A loop proline, sitting beside a glutamate, gave this site its most distinctive landmark, while another loop ran through a stretch rich in acidic side chains into a short helix. The target was a DUF1775 domain-containing protein from Tianweitania sediminis, possibly a single domain of it, and the binder was a nanobody. Every structure and every conclusion about binding here came from computation, not measurement.

Target sequence: MLKLAAAAAMTAALMGQALAHVSIEPAEAPAESTYKGVLKVGHGCEGAATTSIRVQIPEGVIAVKPMPKAGWELSTKVESYSEPVRYYDQSLTEGVREIAWTGGKLPDDWYDEFVFRARLPKAEPGTVIRFPVVQDCEATTVRWIEVPAEGQDSHDLKEPAPEVTITPAAPHHH

Starting nanobody: EVQLVESGGGVVQPGGSLRLSCVASRITFSRYTFAWYRQTPGNQRDWLATILKSGTAFYADSVKGRFTVSRDNAKNTVYLQMNSLRPEDTALYYCRDLRSDYWGQGTLVTVSS

Structure prediction before any mutation:
């Protein structure tokens, strides 16, 4: 009786922890590819509804276009890139570095997604790209910004930044 | 203070094989991604292979099919099995965890007839 209850509690806790994190999918994607980033929000903050999702676009991620979301106000911050970057037939000198969906209400018991498109940078396969997220709720804020320190894994962190692992670039086709 | 020690280099004839080892200390090995690189004099280090925490591996086109990366978490060791070696594979070989800027001494591989 007691041993079964303890095992059940541990299993529930692990599942709850995984569902509580704001995360991004796909979790792996090729270098220099067009990436559809889907931020997944499975819980509010201590039971309160989510009213804002704000994501920082890391260095090297370019050509960012957020998806509008009904019932939410969409805003962006555009900043100059450190150097012009070729994108198809264009040379981009600036782009979106922050996206915010605000003014909505996502109850704690509901799931929703916040979506953008971008091009991922050239990077060594295995490189981890992180998209820090600030989740505002009616009463509190959760900052999904933590990065593992020496000896840690992202799964050990309470509030890890969503991450994408870079895979080898796809071969060029004609 | 991560420490990575490469070994297993040596002189081999074209078409031969070598297995390199990289022993890691002072880290929780199973939680790290490791990669192999090589460097010839006067050039930047070239990426060869990556092995994720999961054991999933990626390879540069130049070595795919000839080189195999693997890991043994019980021994805190990453391996690079190199087959069908060519003179252009002559280089100093390094392993690296992708979270640090540490580069060890490397292990020299010479492929000559």
């Amino acid at each position: 009786m007691l041993k079964l209850a303890a095992a059940a509690a541990m299993t529930a806790a692990l599942m709850g922890q995984a569902l509580a994190h704001v995360s991004i999918e796909p979790a792996e994607a090729p270098a220099e590819s067009t990436y559809k980033g889907v931020l997944k929000v499975g819980h509010g903050c201590e039971g309160a509804a989510t009213t804002s999702i704000r994501v920082q676009i890391p260095e090297g991620v370019i050509a960012v276009k957020p998806m509008p979301k009904a019932g939410w106000e969409l805003s962006t911050k555009v900043e100059s890139y450190s150097e012009p970057v070729r994108y198809y037939d264009q040379s981009l000198t600036e782009g979106v570095r922050e996206i915010a969906w605000t003014g909505g209400k996502l109850p704690d018991d509901w799931y929703d997604e916040f979506v953008f498109r971008a091009r991922l940078p050239k990077a060594e396969p295995g490189t981890v790209i992180r998209f820090p997220v600030v989740q505002d709720c009616e009463a509190t804020t959760v900052r999904w910004i933590e990065v593992p320190a020496e000896g840690q894994d992202s799964h050990d962190l309470k509030e890890p930044a969503p991450e994408v692992t870079i895979t080898p670039a796809a071969p060029h086709h004609h | 203070e991560v420490q990575l020690v490469e070994s297993g280099g040596g002189v081999v004839q074209p078409g031969g094989s070598l297995r390199l080892s990289c022993v890691a200390s002072r880290i929780t090995f199973s939680r790290y991604t490791f990669a192999w690189y090589r460097q010839t004099p006067g050039n930047q280090r070239d990426w060869l292979a990556t092995i994720l925490k999961s054991g999933t591996a990626f390879y540069a086109d130049s070595v795919k099919g000839r080189f195999t990366v693997s890991r043994d978490n019980a021994k805190n060791t990453v391996y690079l099995q190199m087959n069908s070696l060519r003179p252009e594979d002559t280089a100093l070989y390094y392993c690296r965890d992708l979270r640090s800027d540490y580069w060890g001494q490397g292990t020299l591989v010479t492929v000559s007839s």

Numbering ran sequentially along each chain, without an antibody scheme. At the start, the nanobody's Trp47, Thr50 and Phe58 surrounded that proline, target Pro125, and its Tyr37 and Arg96 engaged target Glu124. CDR1 and CDR3 reached the acidic stretch around target Glu150 to Asp156. Each round altered the nanobody and was compared with the reference, the best design so far.

In round 1, R31Q in CDR1 improved the modelled interface and became the reference. The arginine had touched target Asp153 and formed a salt bridge with Asp156, whereas the glutamine lay along Gly151, Gln152 and Asp153. Binder Lys53 traded its bridge to Asp153 for a hydrogen bond to Ser154, and binder Trp47 reached Pro168. A broader fit apparently outweighed the lost charge pairs in this pose.

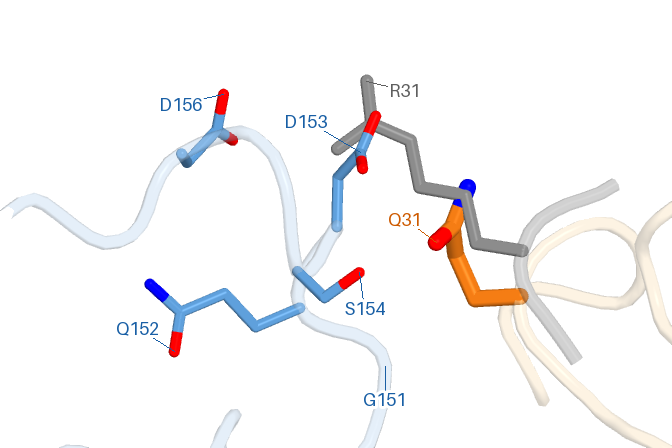
R31Q near target Gly151, Gln152, Asp153 and Asp156, with the old side chain gray, the new one orange and target residues blue. These views use one predicted model apiece and draw its polar contacts as dashes; the text counts only contacts that most of the models share.

Round 2 paired T28S in CDR1 with R96N in CDR3, and the modelled interface deteriorated. Serine kept the threonine's contact with target Gly151, but the short, neutral asparagine could not replace the arginine's salt bridge to Glu124. That loss was the likelier cause, though it was not tested alone.

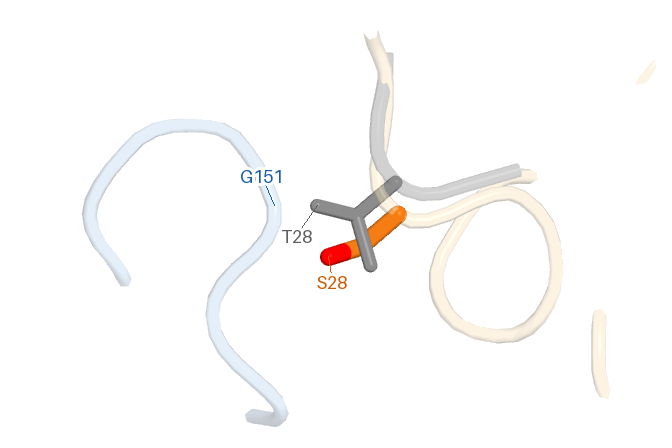
T28S beside target Gly151.

With Y32L in CDR1 and R99M in CDR3, round 3 improved the modelled interface, and both substitutions were kept. Leucine stayed against target Glu150 and Gly151 without the tyrosine's hydrogen bonds. Methionine rested on Glu150, giving up the arginine's bonds to the backbone of Pro148 and Ala149. Nonpolar contact seemed sufficient here, even though binder Asp97 now sat near the like-charged Glu150.

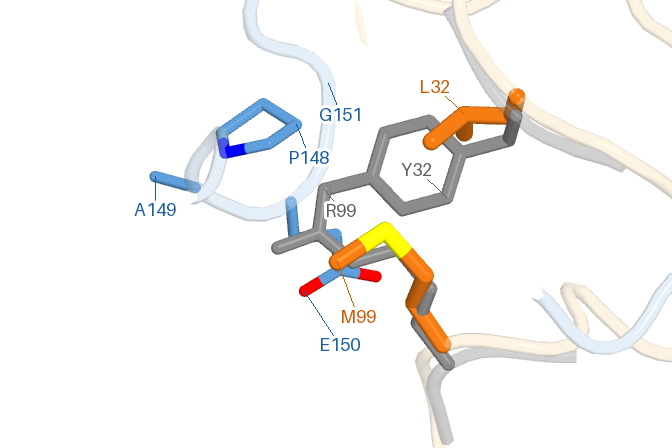
R99M and Y32L near target Pro148, Ala149, Glu150 and Gly151.

Round 4 brought T50V in CDR2 and S100N in CDR3, and the modelled interface deteriorated sharply. No reliable binding arrangement emerged. Thr50 had both touched target Pro125 and hydrogen-bonded to its backbone, and valine has a similar shape but no hydroxyl. Ser100 had only grazed Glu150, which made the missing hydroxyl a plausible but unproven explanation.

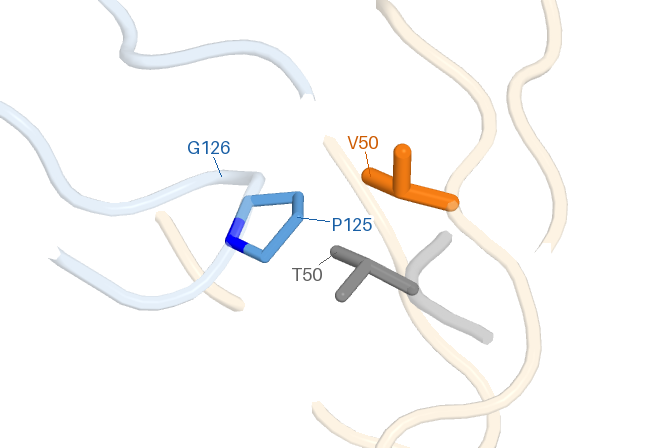
T50V beside target Pro125 and Gly126.

L98M, alone in CDR3 in round 5, caused a large deterioration of the modelled interface. Both side chains lay against target Gly126, so the local contact explained little. Elsewhere some contacts formed, but binder Gln31 left Gly151, Leu32 left Glu150 and Trp47 left Pro168, suggesting an unfavorable readjustment across the site.

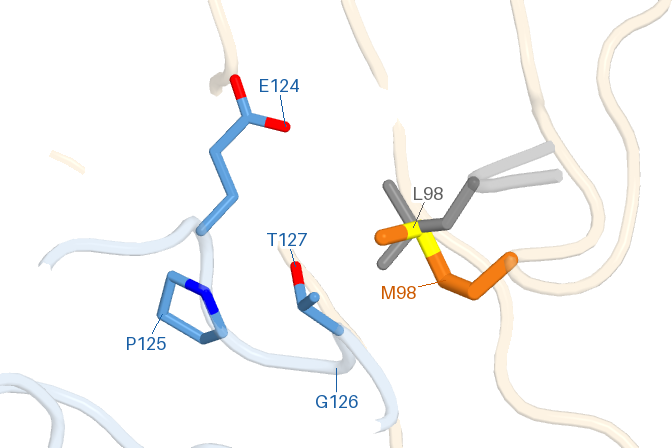
L98M near target Glu124, Pro125, Gly126 and Thr127.

Round 6 combined L32T, F58W and M99H, and the modelled interface deteriorated greatly. The smaller threonine lost the leucine's hold on target Glu150 and Gly151. In CDR2, tryptophan covered Pro125, Thr167 and Pro168 just as phenylalanine had. Histidine added a hydrogen bond to the Glu150 backbone, but binder Leu52 slipped off Thr165. Lost nonpolar contact may have outweighed the new bond.

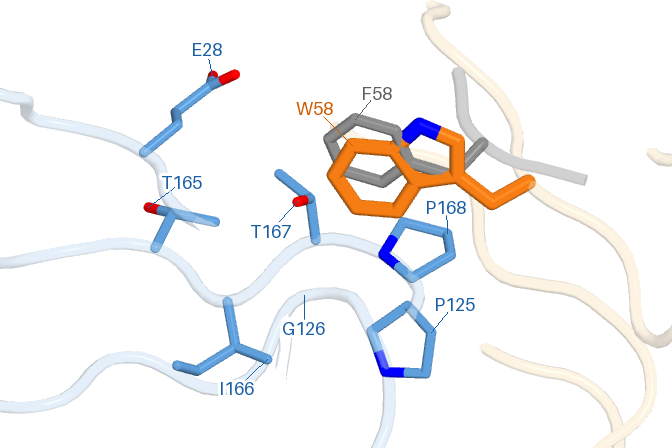
F58W near target Pro125, Thr165, Thr167 and Pro168.

Round 7 restored the original arginine with Q31R, and the modelled interface deteriorated markedly. The salt bridge to target Asp156 returned, but the glutamine's contacts with Gly151 and Gln152 disappeared. Binder Leu32, Trp47 and Leu52 also lost Glu150, Pro168 and Thr165, respectively. As in round 1, the bridge seemed too little compensation in this pose.

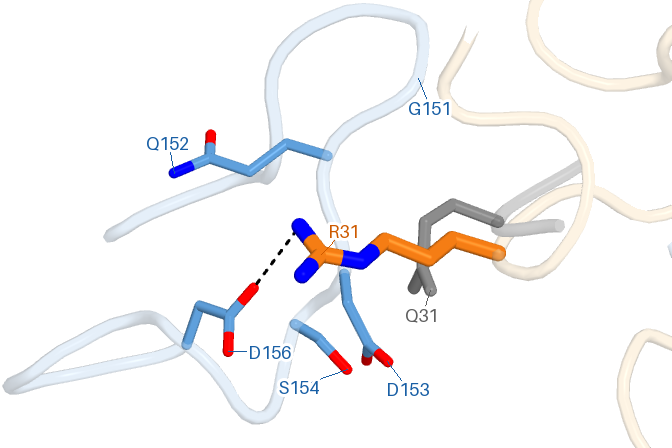
Q31R near target Gly151, Gln152, Asp153 and Asp156.

F58K and D97G followed in round 8, with a severe deterioration of the modelled interface. The variant found no convincing pose. Lysine put a charge where an aromatic ring had covered target Pro125, Thr167 and Pro168. Glycine removed the repulsion with Glu150 but may have loosened CDR3, so either substitution could have been responsible.

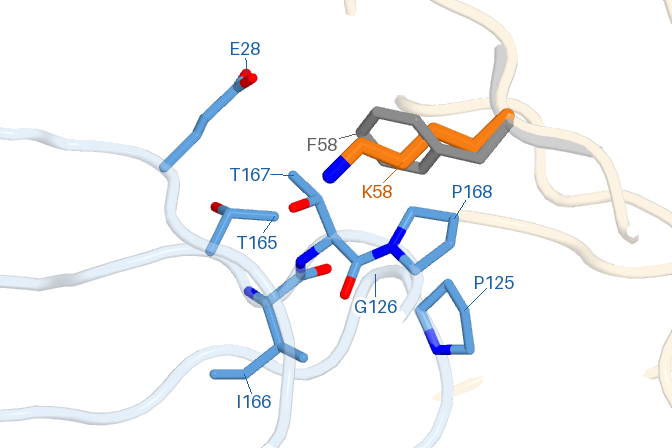
F58K near target Pro125, Thr167 and Pro168, with the variant laid onto the earlier design's pose.

Round 9 joined L52M and T56R in CDR2 with L98M, and the modelled interface improved, making this the reference. Arg56 formed a salt bridge with target Glu28, where threonine had made no lasting contact. Met52 kept Thr165 and also reached Glu28, while Met98 stayed on Gly126. The nanobody settled differently, with its Thr28 moving from Gly151 to Asp153 and its Gln31 turning to His155. Since L98M had fared badly alone, the CDR2 pair probably supplied the gain or made the methionine acceptable.

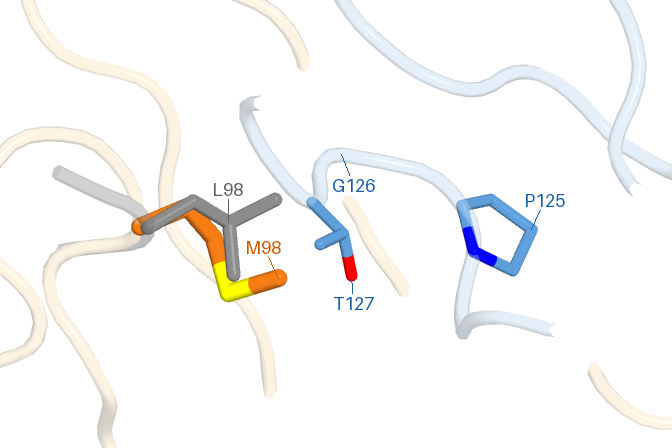
L98M near target Pro125, Gly126 and Thr127, with the old binder laid onto the new pose.

Under T28R, R96L and S100W in round 10, the modelled interface deteriorated steeply. No dependable pose remained to inspect. Thr28 had hydrogen-bonded to target Asp153, Ser100 had touched Pro148, and Arg96 had only brushed Glu124 in this reference. Crowding by the bulky arginine and tryptophan was possible, as was a penalty for removing positive charge near Glu124.

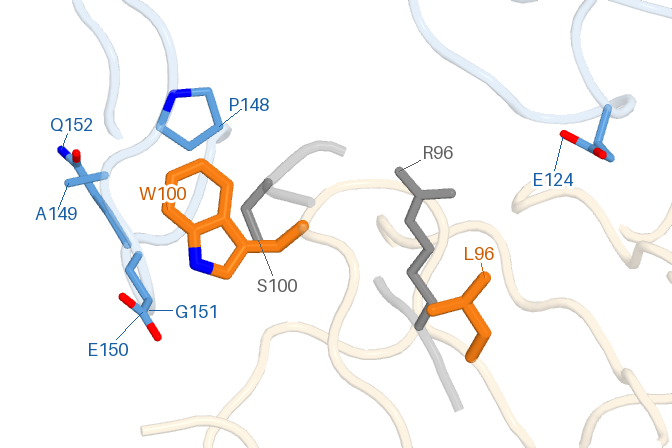
S100W and R96L near target Glu124, Pro148, Glu150 and Gly151.

Round 11 tried Q31R again, now with S54D in CDR2, and the modelled interface improved. Both entered the reference. Arginine retained the glutamine's contact with target His155 and bridged both Asp153 and Asp156, while position 54 had no stable partner before or after. The contrast with round 7 suggested that the altered pose let arginine pair with both acids, although an indirect contribution from S54D could not be excluded.

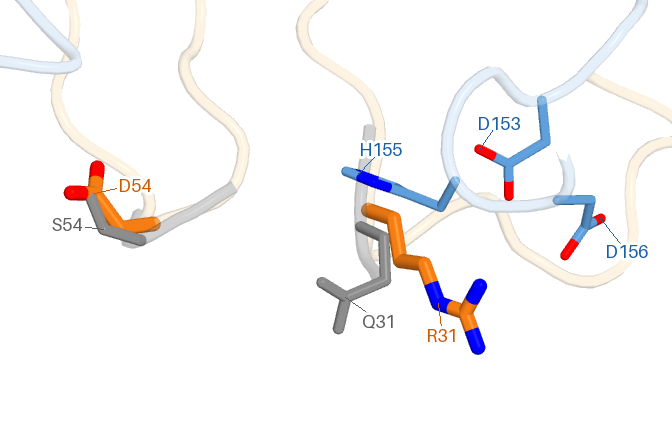
Q31R and S54D, shown with target Asp153, His155 and Asp156.

The substitutions of round 12 were L32W and K53S, and the modelled interface deteriorated. Leu32 had only skimmed target Asp153, and Lys53 had skimmed His155. Tryptophan reached Gly151 and Gln152, serine made no lasting contact, and binder Arg31 lost its bridge to Asp156. The large ring may have disturbed its neighbor, or the lysine's charge may have been missed on this acidic surface.

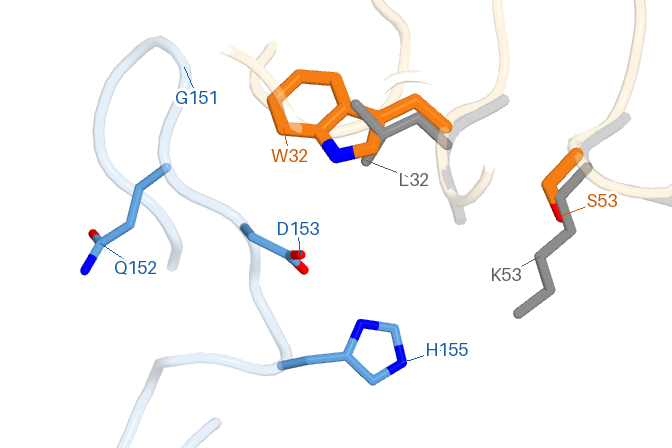
L32W and K53S near target Gly151, Gln152, Asp153 and His155.

R31L and F58V, in round 13, produced a large deterioration of the modelled interface. Leucine still touched target His155 but could not pair with Asp153 or Asp156. Valine kept the phenylalanine's partners, Pro125 and Pro168, with less surface to offer, and the nanobody changed position. The lost salt bridges were the most visible cost.

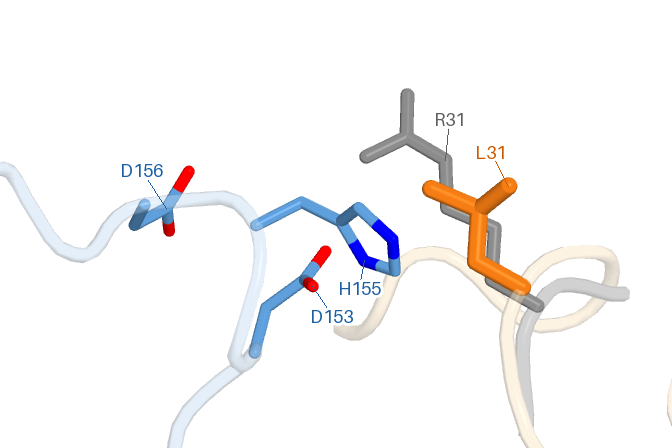
R31L near target Asp153, His155 and Asp156.

In round 14, R56H came with Y102T in CDR3, and the modelled interface deteriorated. Histidine, shorter than arginine and mostly uncharged, lost the bridge to target Glu28. Threonine only grazed Glu150 and Gly151, whereas the tyrosine had rested against Glu150.

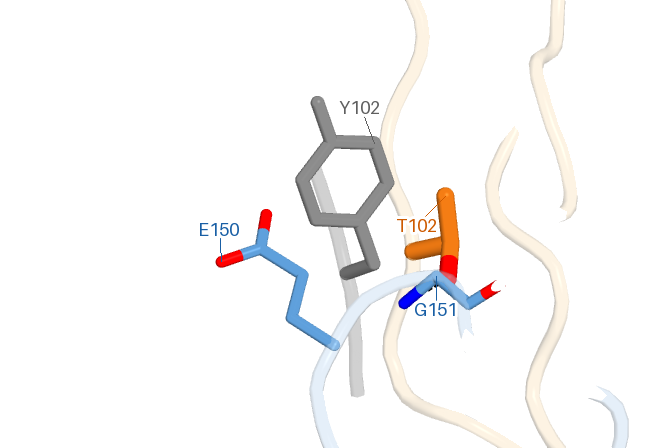
Y102T near target Glu150 and Gly151.

Round 15 tested R56H by itself, and again the modelled interface deteriorated. The bridge to target Glu28 vanished, and binder Ser100 lost contact with Pro148. This isolated the value of arginine at position 56, most likely its reach and positive charge.

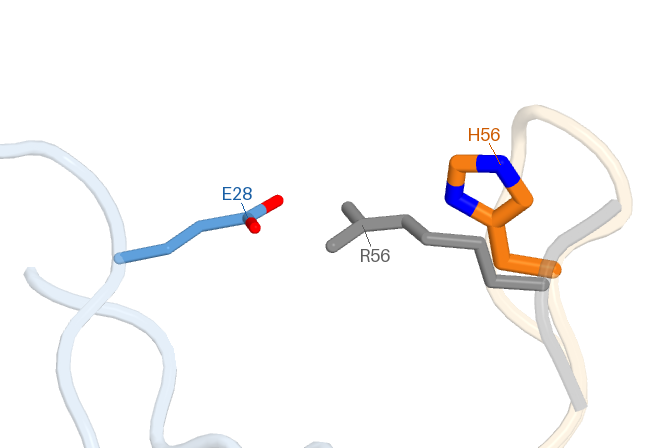
R56H near target Glu28.

Round 16 introduced R26L in CDR1 together with F58E, and the modelled interface deteriorated. Leucine reached target Gly151, where arginine had had no steady partner, but binder Ser100 lost its hydrogen bond to that glycine's backbone. Glutamate still touched Pro125 and Pro168, though a carboxylate probably suited those nonpolar rings less well than phenylalanine.

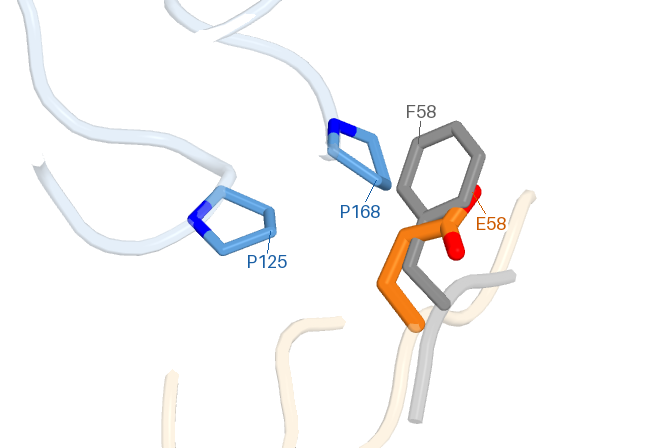
F58E beside target Pro125 and Pro168.

After T50I and S100N in round 17, the modelled interface deteriorated drastically. No credible pose was found. Isoleucine removed the hydroxyl that had bonded to the target Pro125 backbone. Asparagine replaced a serine that by now touched Pro148 and Glu150 and bonded to the Gly151 backbone. Because round 4 also included S100N, neither round separated the two positions.

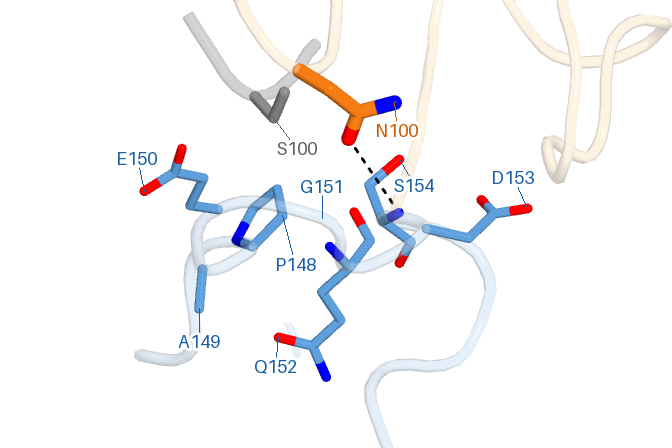
S100N near target Pro148, Glu150 and Gly151.

The best design overall was the reference from round 11, carrying Y32L, L52M, S54D, T56R, L98M and R99M, with arginine back at position 31. Its modelled interface was greatly improved over the start and was predicted with confidence.

Final nanobody: EVQLVESGGGVVQPGGSLRLSCVASRITFSRLTFAWYRQTPGNQRDWLATIMKDGRAFYADSVKGRFTVSRDNAKNTVYLQMNSLRPEDTALYYCRDMMSDYWGQGTLVTVSS

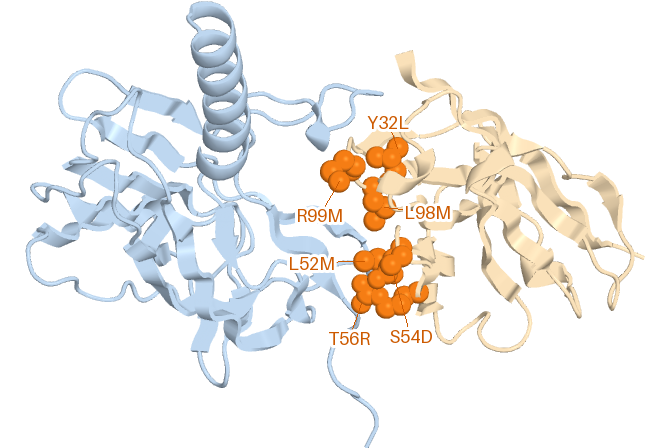
The final complex, with the target pale blue, the binder pale orange and side chains that differ from the start as orange spheres.

The predictions favored long, positive side chains aimed at the target's acids: binder Arg56 at Glu28, Arg96 at Glu124, and Arg31 at Asp153 and Asp156. Arg56 had the clearest support, while Arg31 was favored only in the later design, where it bridged both aspartates.

Around target Pro125, they favored the binder's aromatic Trp47 and Phe58 and the hydroxyl of Thr50, with Tyr37 bonding to the adjacent Glu124. In CDR3, Met98 lay over target Gly126 and Thr127, Met99 touched Ser154 and bonded through its backbone to Arg130, and the small Ser100 and aromatic Tyr102 fitted against the Glu150 loop.

The predictions argued against shortening or neutralizing the arginines in this final arrangement and, less firmly because those substitutions came in groups, against replacing Phe58, removing the hydroxyl at position 50 or enlarging Ser100. Positions 31 and 98 showed that a side chain's predicted value depended on the design around it.